# An antibody Fv against a Bhargavaea immunity protein

The target, an immunity protein 30 domain-containing protein from Bhargavaea (possibly a single domain of it): MSPARSKLIDYEKLPDIISTAELNKLFKEVLELYQQKVYKSHEFLEILFELASRQALTYEILAPEIKSEIDKELCELWNTETYDEVDANLSIVLMLGLENCFEKIKKSLDEDQMSPEIRLEIEQAIKEAGDNISDPYWGMKE

The starting Fv, with heavy and light variable domains: VH: EVQLQQSGPELVKPGASVKISCKASGYNFTSFSMNWVKQSHGKSLEWIGNIYPGSGDTSYNQKFKGKATLTVDKSSTTAYMELRSLTSEDSAVYYCTRWLAPLKLFDYWGQGTTLTVSS VL: DIVMTQSHKFMSTSVGDRVSITCKASQDISYRLAWYQQKPGQSPKLLIYSRSRRYTGVPDRFTGSGSGTDFTFTISSVQAEDLAVYYCQQSSFGSSTFGGGTKLEIK

Folding the sequences together gives this model.
């Protein structure tokens, strides 16, 4: 166990409402710890889900630099092997408006080996996102 | 503010059809699927099906295929559910509700439409 | 299909009590569990999503917990206005199903 792991935040116990400034700091910290191999991929996705669901309730788009880094990491993590990872990755992509990862996800529908449940998840997300992936709030603000 | 306003109570005879409306306001109608849920007296909530207002695509719970038909009118931001060949087992409260895809939940519900099928 | 079971159809309690309502899934549904409140004569209202997260405006006396197939909804100090039926809902694997509901009666 590394010293960095002994100081890890229990992200499930974060307040339901957090300022955008604090969320930016938390996203950056999680990215750094993941890049340092403190978190495995499934842990990283779980933490990103906790942060992204709180970001979604701010009605503000994540800072561009942080958003771009998350987009890159989720693109690299994307695979269609387990339902739980697909569900988490796809939900984060939709909540944060991650354009590049969403394009990769759509292209993965060309794969022969995808389970019906995973294929259904991706197809539903495409119908829901339409042409507005880059602004996850455009439909909610009217 | 998001609002889903449903049409009023219906009293109909067995064998007839009924069309229930759900008027949406306060959000972009084509950005969310519209879902319909049946609540029988003393029973749980049952998902009937959904419609994507932008494309008109529908999906149905197998139990309701042939019973329910979902449509939309984008210009009036209104969703419709038609129930055919009514029997007493179709007597229930019917809700329209909005699906929030990233969180996979129903965040706004209409007030419900009571359907009574009686001879 | 995934079956959601709420083993108690009715529960009686008093104002100020702590009450917990359980929901069992027929298979592992990860974190995709929500809780809805339906007060008499009203439509369902979302309280908890993603097993433990409060939706906007939900009082902190309402909490959710659980893992795997076993989920719990807790009211830490029951209020008179909490008289309602509570439903769990799963939304994994491209489907959505509800539990049978638990009616909370206030003495």
């Amino acid at each position: 166990m590394s010293p960095a792991r002994s100081k890890l935040i229990d992200y499930e116990k974060l307040p339901d409402i957090i300022s955008t400034a604090e969320l930016n700091k938390l996203f950056k910290e999680v990215l750094e710890l993941y890049q340092q191999k403190v978190y495995k991929s499934h842990e990283f996705l779980e933490i990103l889900f906790e942060l992204a669901s709180r970001q979604a309730l701010t009605y503000e788009i994540l800072a561009p630099e942080i958003k771009s880094e998350i987009d890159k990491e989720l693109c690299e993590l994307w695979n269609t092997e387990t339902y739980d990872e697909v569900d988490a990755n796809l939900s984060i992509v939709l909540m944060l408006g991650l354009e590049n990862c969403f394009e990769k996800i759509k292209k993965s529908l060309d794969e022969d080996q995808m389970s019906p449940e995973i294929r259904l998840e991706i197809e539903q997300a495409i119908k829901e996102a339409g042409d507005n992936i880059s602004d996850p709030y455009w439909g909610m603000k009217e | 503010e998001v609002q889903l306003q449903q049409s009023g109570p219906e009293l109909v005879k067995p064998g007839a059809s009924v069309k229930i409306s759900c008027k949406a306001s306060g959000y972009n109608f084509t950005s969310f699927s519209m879902n319909w849920v049946k609540q029988s007296h003393g029973k749980s909530l049952e998902w009937i099906g959904n419609i994507y207002p932008g494309s008109g695509d529908t999906s149905y719970n197998q139990k309701f295929k042939g019973k329910a038909t979902l449509t939309v009118d984008k210009s009036s931001t209104t969703a419709y559910m038609e129930l055919r060949s009514l029997t007493s087992e179709d007597s229930a409260v019917y809700y329209c509700t909005r699906w929030l895809a990233p969180l996979k939940l129903f965040d706004y519900w209409g007030q419900g439409t009571t359907l009574t099928v009686s001879s | 299909d995934i079956v959601m079971t709420q083993s108690h159809k009715f529960m009686s309690t008093s104002v100020g009590d702590r009450v917990s309502i359980t929901c069992k899934a027929s298979q592992d549904i990860s974190y995709r569990l929500a809780w809805y409140q339906q007060k008499p004569g009203q439509s369902p209202k979302l309280l908890i999503y993603s097993r433990s997260r409060r939706y906007t405006g939900v009082p902190d006396r309402f909490t959710g917990s659980g893992s795997g197939t076993d989920f719990t909804f807790t009211i830490s100090s029951v209020q008179a206005e909490d008289l309602a039926v509570y439903y769990c809902q799963q939304s994994s694997f491209g489907s959505s199903t509800f539990g049978g509901g638990t009616k909370l009666e206030i003495k």

The site was largely helical and acidic. In the starting complex, heavy CDR-H3 and the light chain met target Asp87 and Glu121, while heavy CDR-H2 covered target Lys127 and Glu128. Heavy CDR-H1 lay along a target loop carrying Trp138, Gly139 and Met140.

All structures were predicted, and every effect on binding was computed from them rather than measured. Binder residues are marked heavy or light and numbered sequentially along each chain, not by an antibody scheme. Each trial edited the template, the best design up to that point.

## The heavy-chain loops

Trial 1 combined heavy N28T and D57S, and predicted affinity decreased sharply. Heavy Thr28 kept the asparagine's contacts and added a hydrogen bond to the backbone of target Gly139. Heavy Ser57 offered target Lys127 a hydrogen bond in place of a salt bridge. Losing that charge pair may have been the cost, although the edits were not separated.

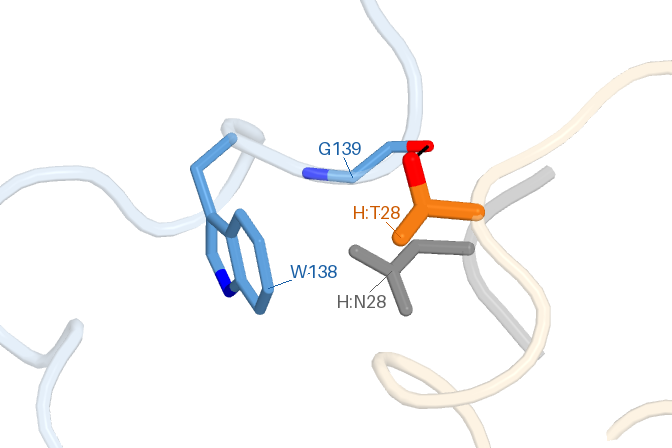
Heavy N28T beside target Trp138 and Gly139, with the old side chain gray, the new one orange and target residues blue. Throughout, dashed lines are the polar contacts of just the one model drawn; the text counts only contacts that most of the models share.

With heavy S31R, Y52N and G54H, trial 2 was less likely to bind, by the model. Heavy Arg31 reached target Asn132, Asp135 and Trp138, but heavy Asn52 gave up the tyrosine's packing against target Lys127 and Glu128, and heavy His54 found no lasting partner. The Fv shifted, breaking its backbone hydrogen bond with target Gly139 and its salt bridge to Lys127.

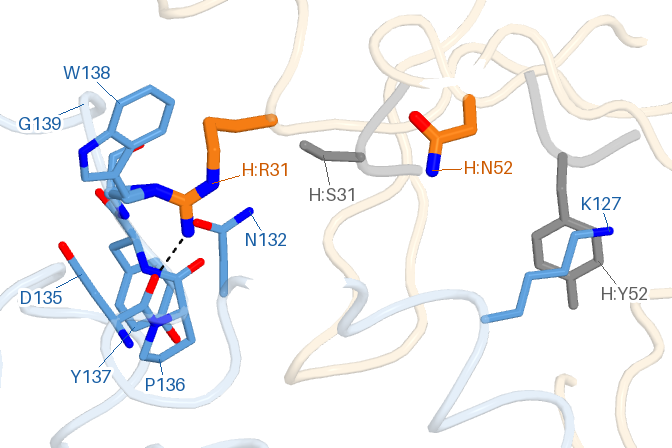
Heavy S31R and Y52N with target residues including Lys127, Asn132, Asp135 and Trp138.

Trial 3 made heavy K104R alone, and predicted affinity fell. The lysine had bridged target Asp87 and Glu121 and hydrogen-bonded to Tyr83, whereas arginine retained only Glu121. Since the charge was unchanged, the bulkier guanidinium group probably fitted these surroundings less well.

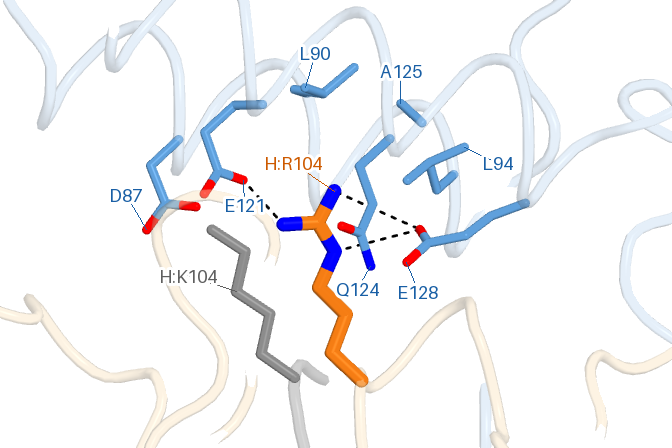
Heavy K104R among target residues including Asp87, Glu121 and Glu128.

Heavy S33R and Y52G, in trial 4, lowered predicted affinity greatly. Heavy Arg33 exchanged the serine's hydrogen bond to target Glu128 for one to the Lys127 backbone, while heavy Gly52 had nothing to replace the ring's packing. The Fv moved, again losing bonds to target Gly139 and the Lys127 side chain.

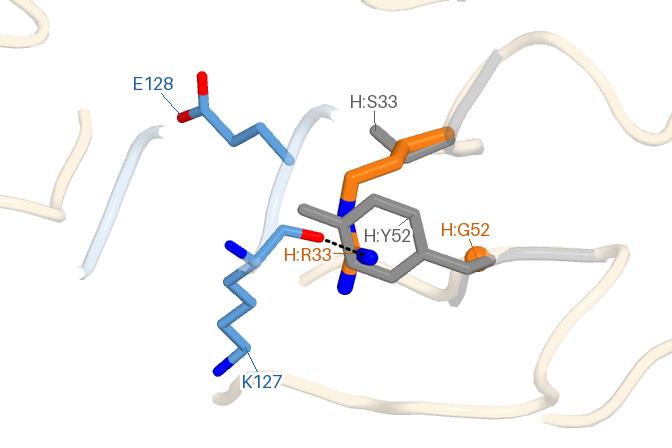
Heavy S33R and Y52G near target Lys127 and Glu128, with the old binder laid onto the new pose.

Trial 5, heavy Y52W, left predicted affinity about the same. Tryptophan still rested against target Lys127, though no longer against Glu128, so the larger ring apparently added nothing. The starting design remained the template.

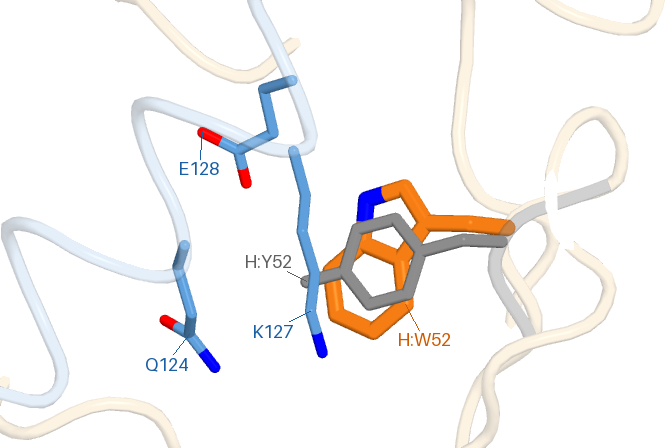
Heavy Y52W with target Gln124, Lys127 and Glu128.

## CDR-H1, CDR-H3 and the light framework

Trial 6 joined heavy N28T and F32L with light Y49F, and the model judged binding more likely. Heavy Thr28 preserved the backbone hydrogen bond with target Gly139. Heavy Leu32 kept the phenylalanine's contact with target Met140 but released Gly139, and light Phe49 settled against target Leu57, which the tyrosine had only grazed. A better hydrophobic fit was a plausible cause, and all three edits entered the template.

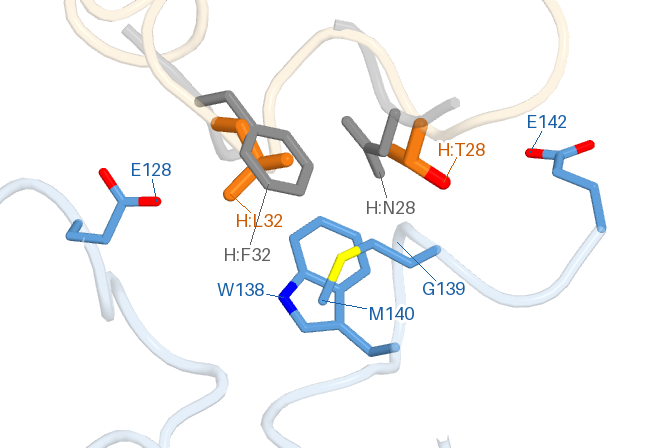
Heavy N28T and F32L with target residues including Trp138, Gly139 and Met140.

In trial 7, heavy Y52N accompanied the reversions heavy T28N and light F49Y, and predicted affinity decreased. Heavy Asn28 left the target loop, heavy Asn52 lost target Lys127 and Glu128, and light Tyr49 only brushed target Leu57. In the shifted complex, heavy Lys104 also lost its salt bridges. No single edit could be blamed, and none was kept.

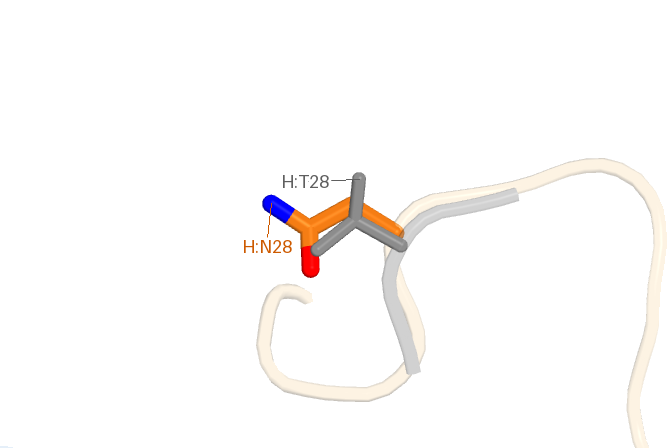
Heavy T28N, with the old binder laid onto the new pose and no target residue near enough to draw.

Trial 8 paired heavy K104R with light F49Y, and predicted affinity increased. Heavy Arg104 bridged target Glu121 and Glu128, where lysine had bridged Asp87 and Glu121. Light Tyr49 stayed against target Leu57 and hydrogen-bonded to the Ser53 backbone. This design became the template. It differed from that of trial 3 only by heavy N28T and F32L, suggesting that the arginine's value depended on its setting, including that CDR-H1 pair.

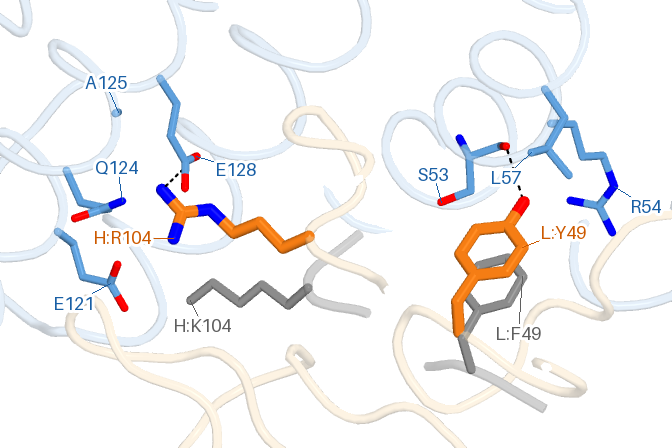
Heavy K104R and light F49Y with target residues including Ser53, Leu57, Glu121 and Glu128.

## The Asp87 patch and the Trp138 loop

Light S30G, the edit of trial 9, made binding more likely in the model. The serine had packed against target Tyr83 and Asp87 and hydrogen-bonded to the latter. Glycine scarcely touched them, but the backbone of neighbouring light Tyr31 gained a hydrogen bond to target Asp87. Removing the side chain may have let the main chain approach the carboxylate. The edit was carried forward.

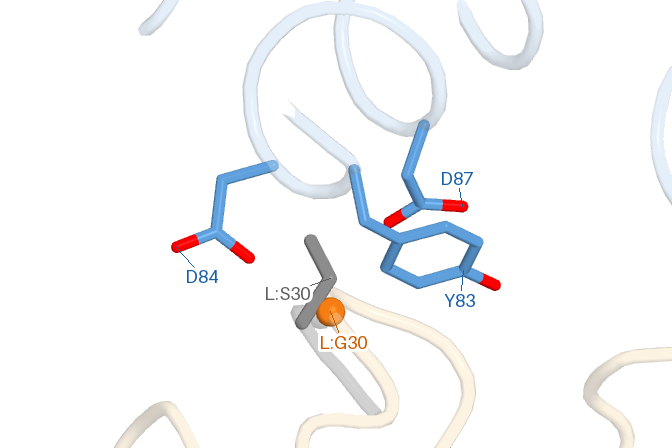
Light S30G beside target Tyr83, Asp84 and Asp87.

Trial 10 introduced heavy T30Q, with no appreciable change in predicted affinity. Both side chains merely skimmed target Trp138, and the template was retained.

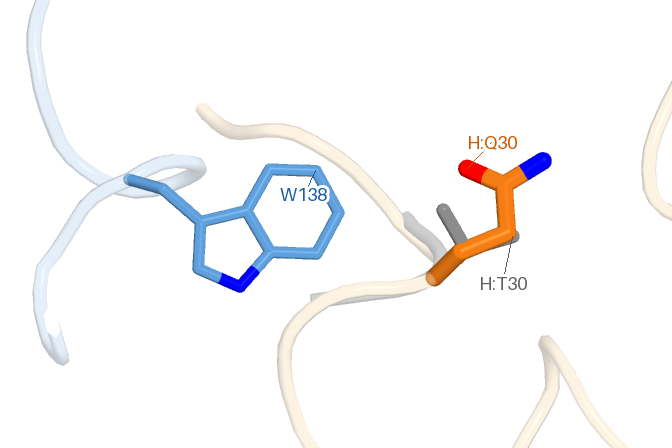
Heavy T30Q near target Trp138.

Trial 11 combined heavy S31R with light Y31W and S52G, and predicted affinity declined. Heavy Arg31 spread further over the target loop than serine had, bonding to the backbone of Pro136 and Trp138. Light Trp31 preserved the tyrosine's packing but lost the backbone hydrogen bond to target Asp87, and light Gly52 gave up a faint contact with target Glu50. Light Tyr49 also lost its bond to target Ser53. The light-chain losses may have outweighed the heavy-chain gains.

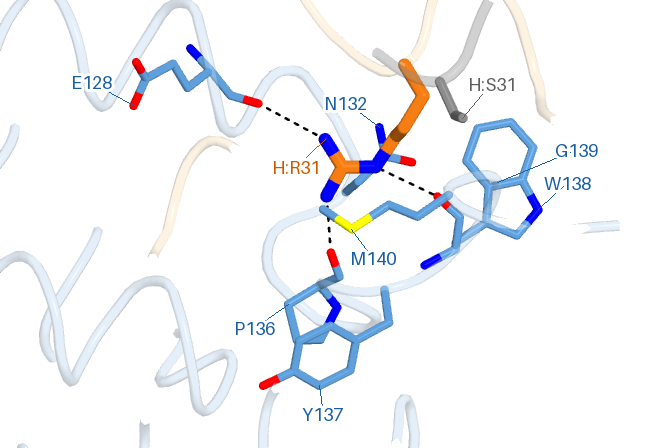
Heavy S31R with target residues including Asn132, Pro136, Trp138 and Met140.

After light G30R in trial 12, the design was far less likely to bind, by the model. Arginine formed salt bridges with target Asp84 and Asp87, an apparently ideal match. However, light Tyr31 lost its backbone bond to target Asp87 and its packing against Ala88. Both serine and arginine at light position 30 thus engaged the acid directly yet fared worse than glycine, suggesting that room for the backbone mattered more than charge pairing.

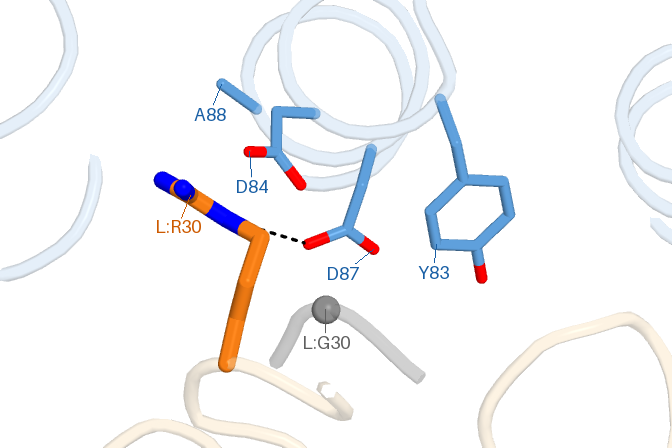
Light G30R with target Tyr83, Asp84, Asp87 and Ala88.

Heavy G26N, in trial 13, left predicted affinity level. Glycine had no stable partner and asparagine only brushed target Lys141, as suited a position at the rim.

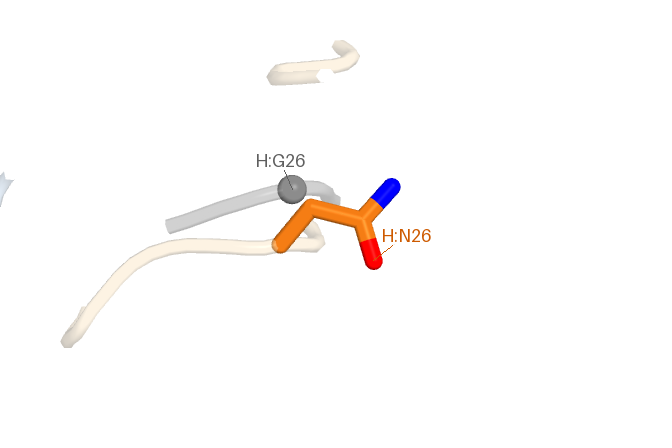
Heavy G26N, with no target residue close enough to draw.

Trial 14 made heavy S31G, and the model found binding about as likely as before. The serine's packing against target Trp138 and Gly139 faded, while heavy Thr28 gained hydrogen bonds to the backbone of target Lys141, perhaps in compensation. The template was still that of trial 9.

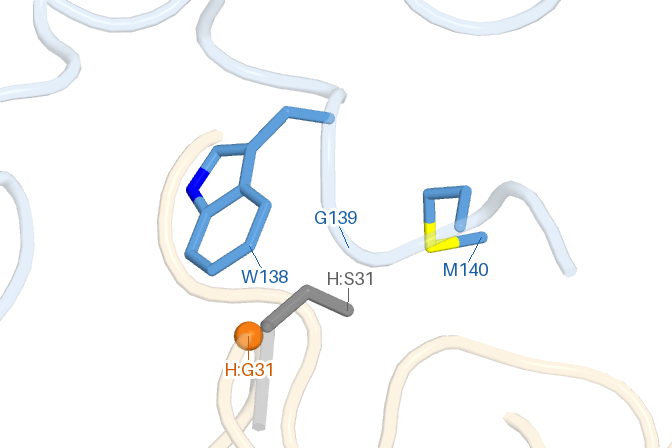
Heavy S31G beside target Trp138, Gly139 and Met140.

## The loops flanking CDR-H3

In trial 15, heavy Y52N and light I29V made little difference to predicted affinity. Heavy Asn52 lost the tyrosine's contacts with target Gln124, Lys127 and Glu128, and light position 29 stayed marginal. The ring therefore seemed dispensable here, a reason not to pin the declines of trials 2 and 7 on Y52N alone.

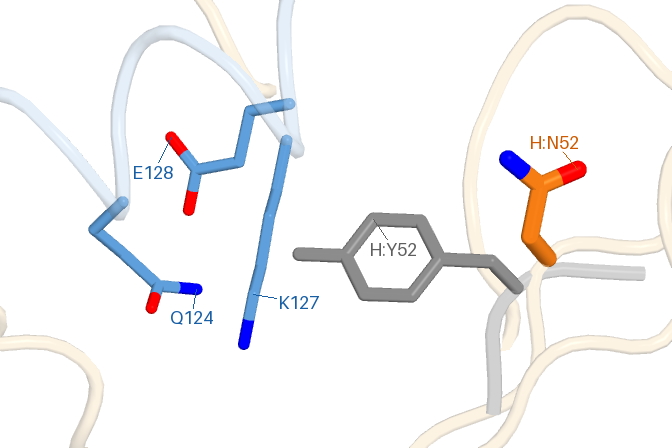
Heavy Y52N with target Gln124, Lys127 and Glu128.

Trial 16 brought heavy T28V and T30I, and predicted affinity held steady. Heavy Val28 lacked the threonine's side-chain hydrogen bond to target Gly139 but kept the packing and backbone bond. Heavy Ile30 lay more closely against target Trp138. In this pairing, the hydroxyl appeared unnecessary.

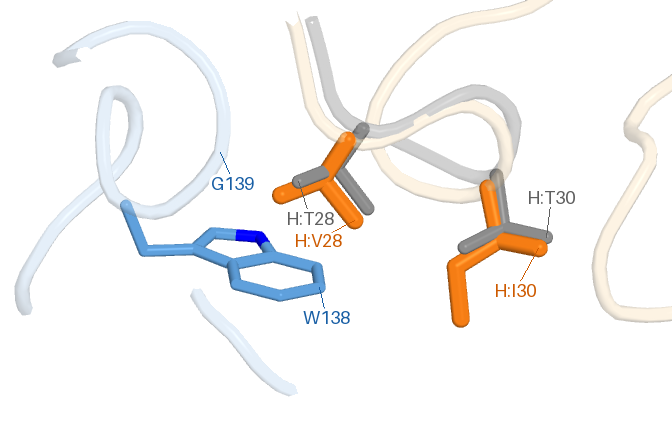
Heavy T28V and T30I beside target Trp138 and Gly139.

With light R32K, trial 17 was about as likely to bind as the template, by the model. Lysine reproduced the arginine's salt bridges to target Asp87 and Glu121, suggesting that either positive group served.

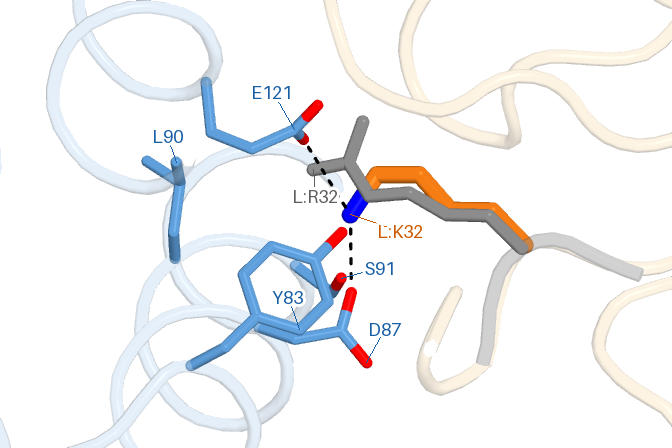
Light R32K among target residues including Asp87, Ser91 and Glu121.

## The interface as a whole

The best design was that of trial 9, with predicted affinity far above the start and a confidently modelled interface. It carried heavy N28T, F32L and K104R and light S30G, with light position 49 back at tyrosine.

Its sequence: VH: EVQLQQSGPELVKPGASVKISCKASGYTFTSLSMNWVKQSHGKSLEWIGNIYPGSGDTSYNQKFKGKATLTVDKSSTTAYMELRSLTSEDSAVYYCTRWLAPLRLFDYWGQGTTLTVSS VL: DIVMTQSHKFMSTSVGDRVSITCKASQDIGYRLAWYQQKPGQSPKLLIYSRSRRYTGVPDRFTGSGSGTDFTFTISSVQAEDLAVYYCQQSSFGSSTFGGGTKLEIK

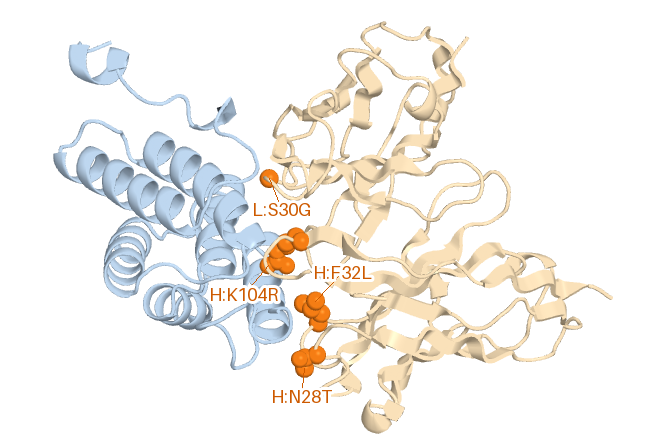
The final complex, with the target pale blue, the binder pale orange and side chains differing from the start as orange spheres.

The predictions favored positive side chains facing the target's acidic helices: arginine or lysine at light 32 for target Asp87 and Glu121, and arginine at heavy 104 for target Glu128, provided heavy Thr28 and Leu32 accompanied it. Along the target loop, they favored threonine or valine at heavy 28, backbone-bonded to target Gly139, with heavy Leu32 against target Met140. Light position 30 did best as glycine, with light Tyr31 bonding through its backbone to target Asp87, while light Tyr49 covered target Leu57. Unedited contacts completed the interface, including heavy Leu103 on target Met95, light Phe93 on target Tyr83, and light Arg53 and Arg54 at target Asp16.

Heavy positions 26, 30 and 52 tolerated some change without benefit. The predictions disfavored arginine at light 30 and the combinations of edits that shifted the Fv and cost it the backbone bond to target Gly139. Added salt bridges or packing were no assurance of higher predicted affinity when existing backbone hydrogen bonds were lost.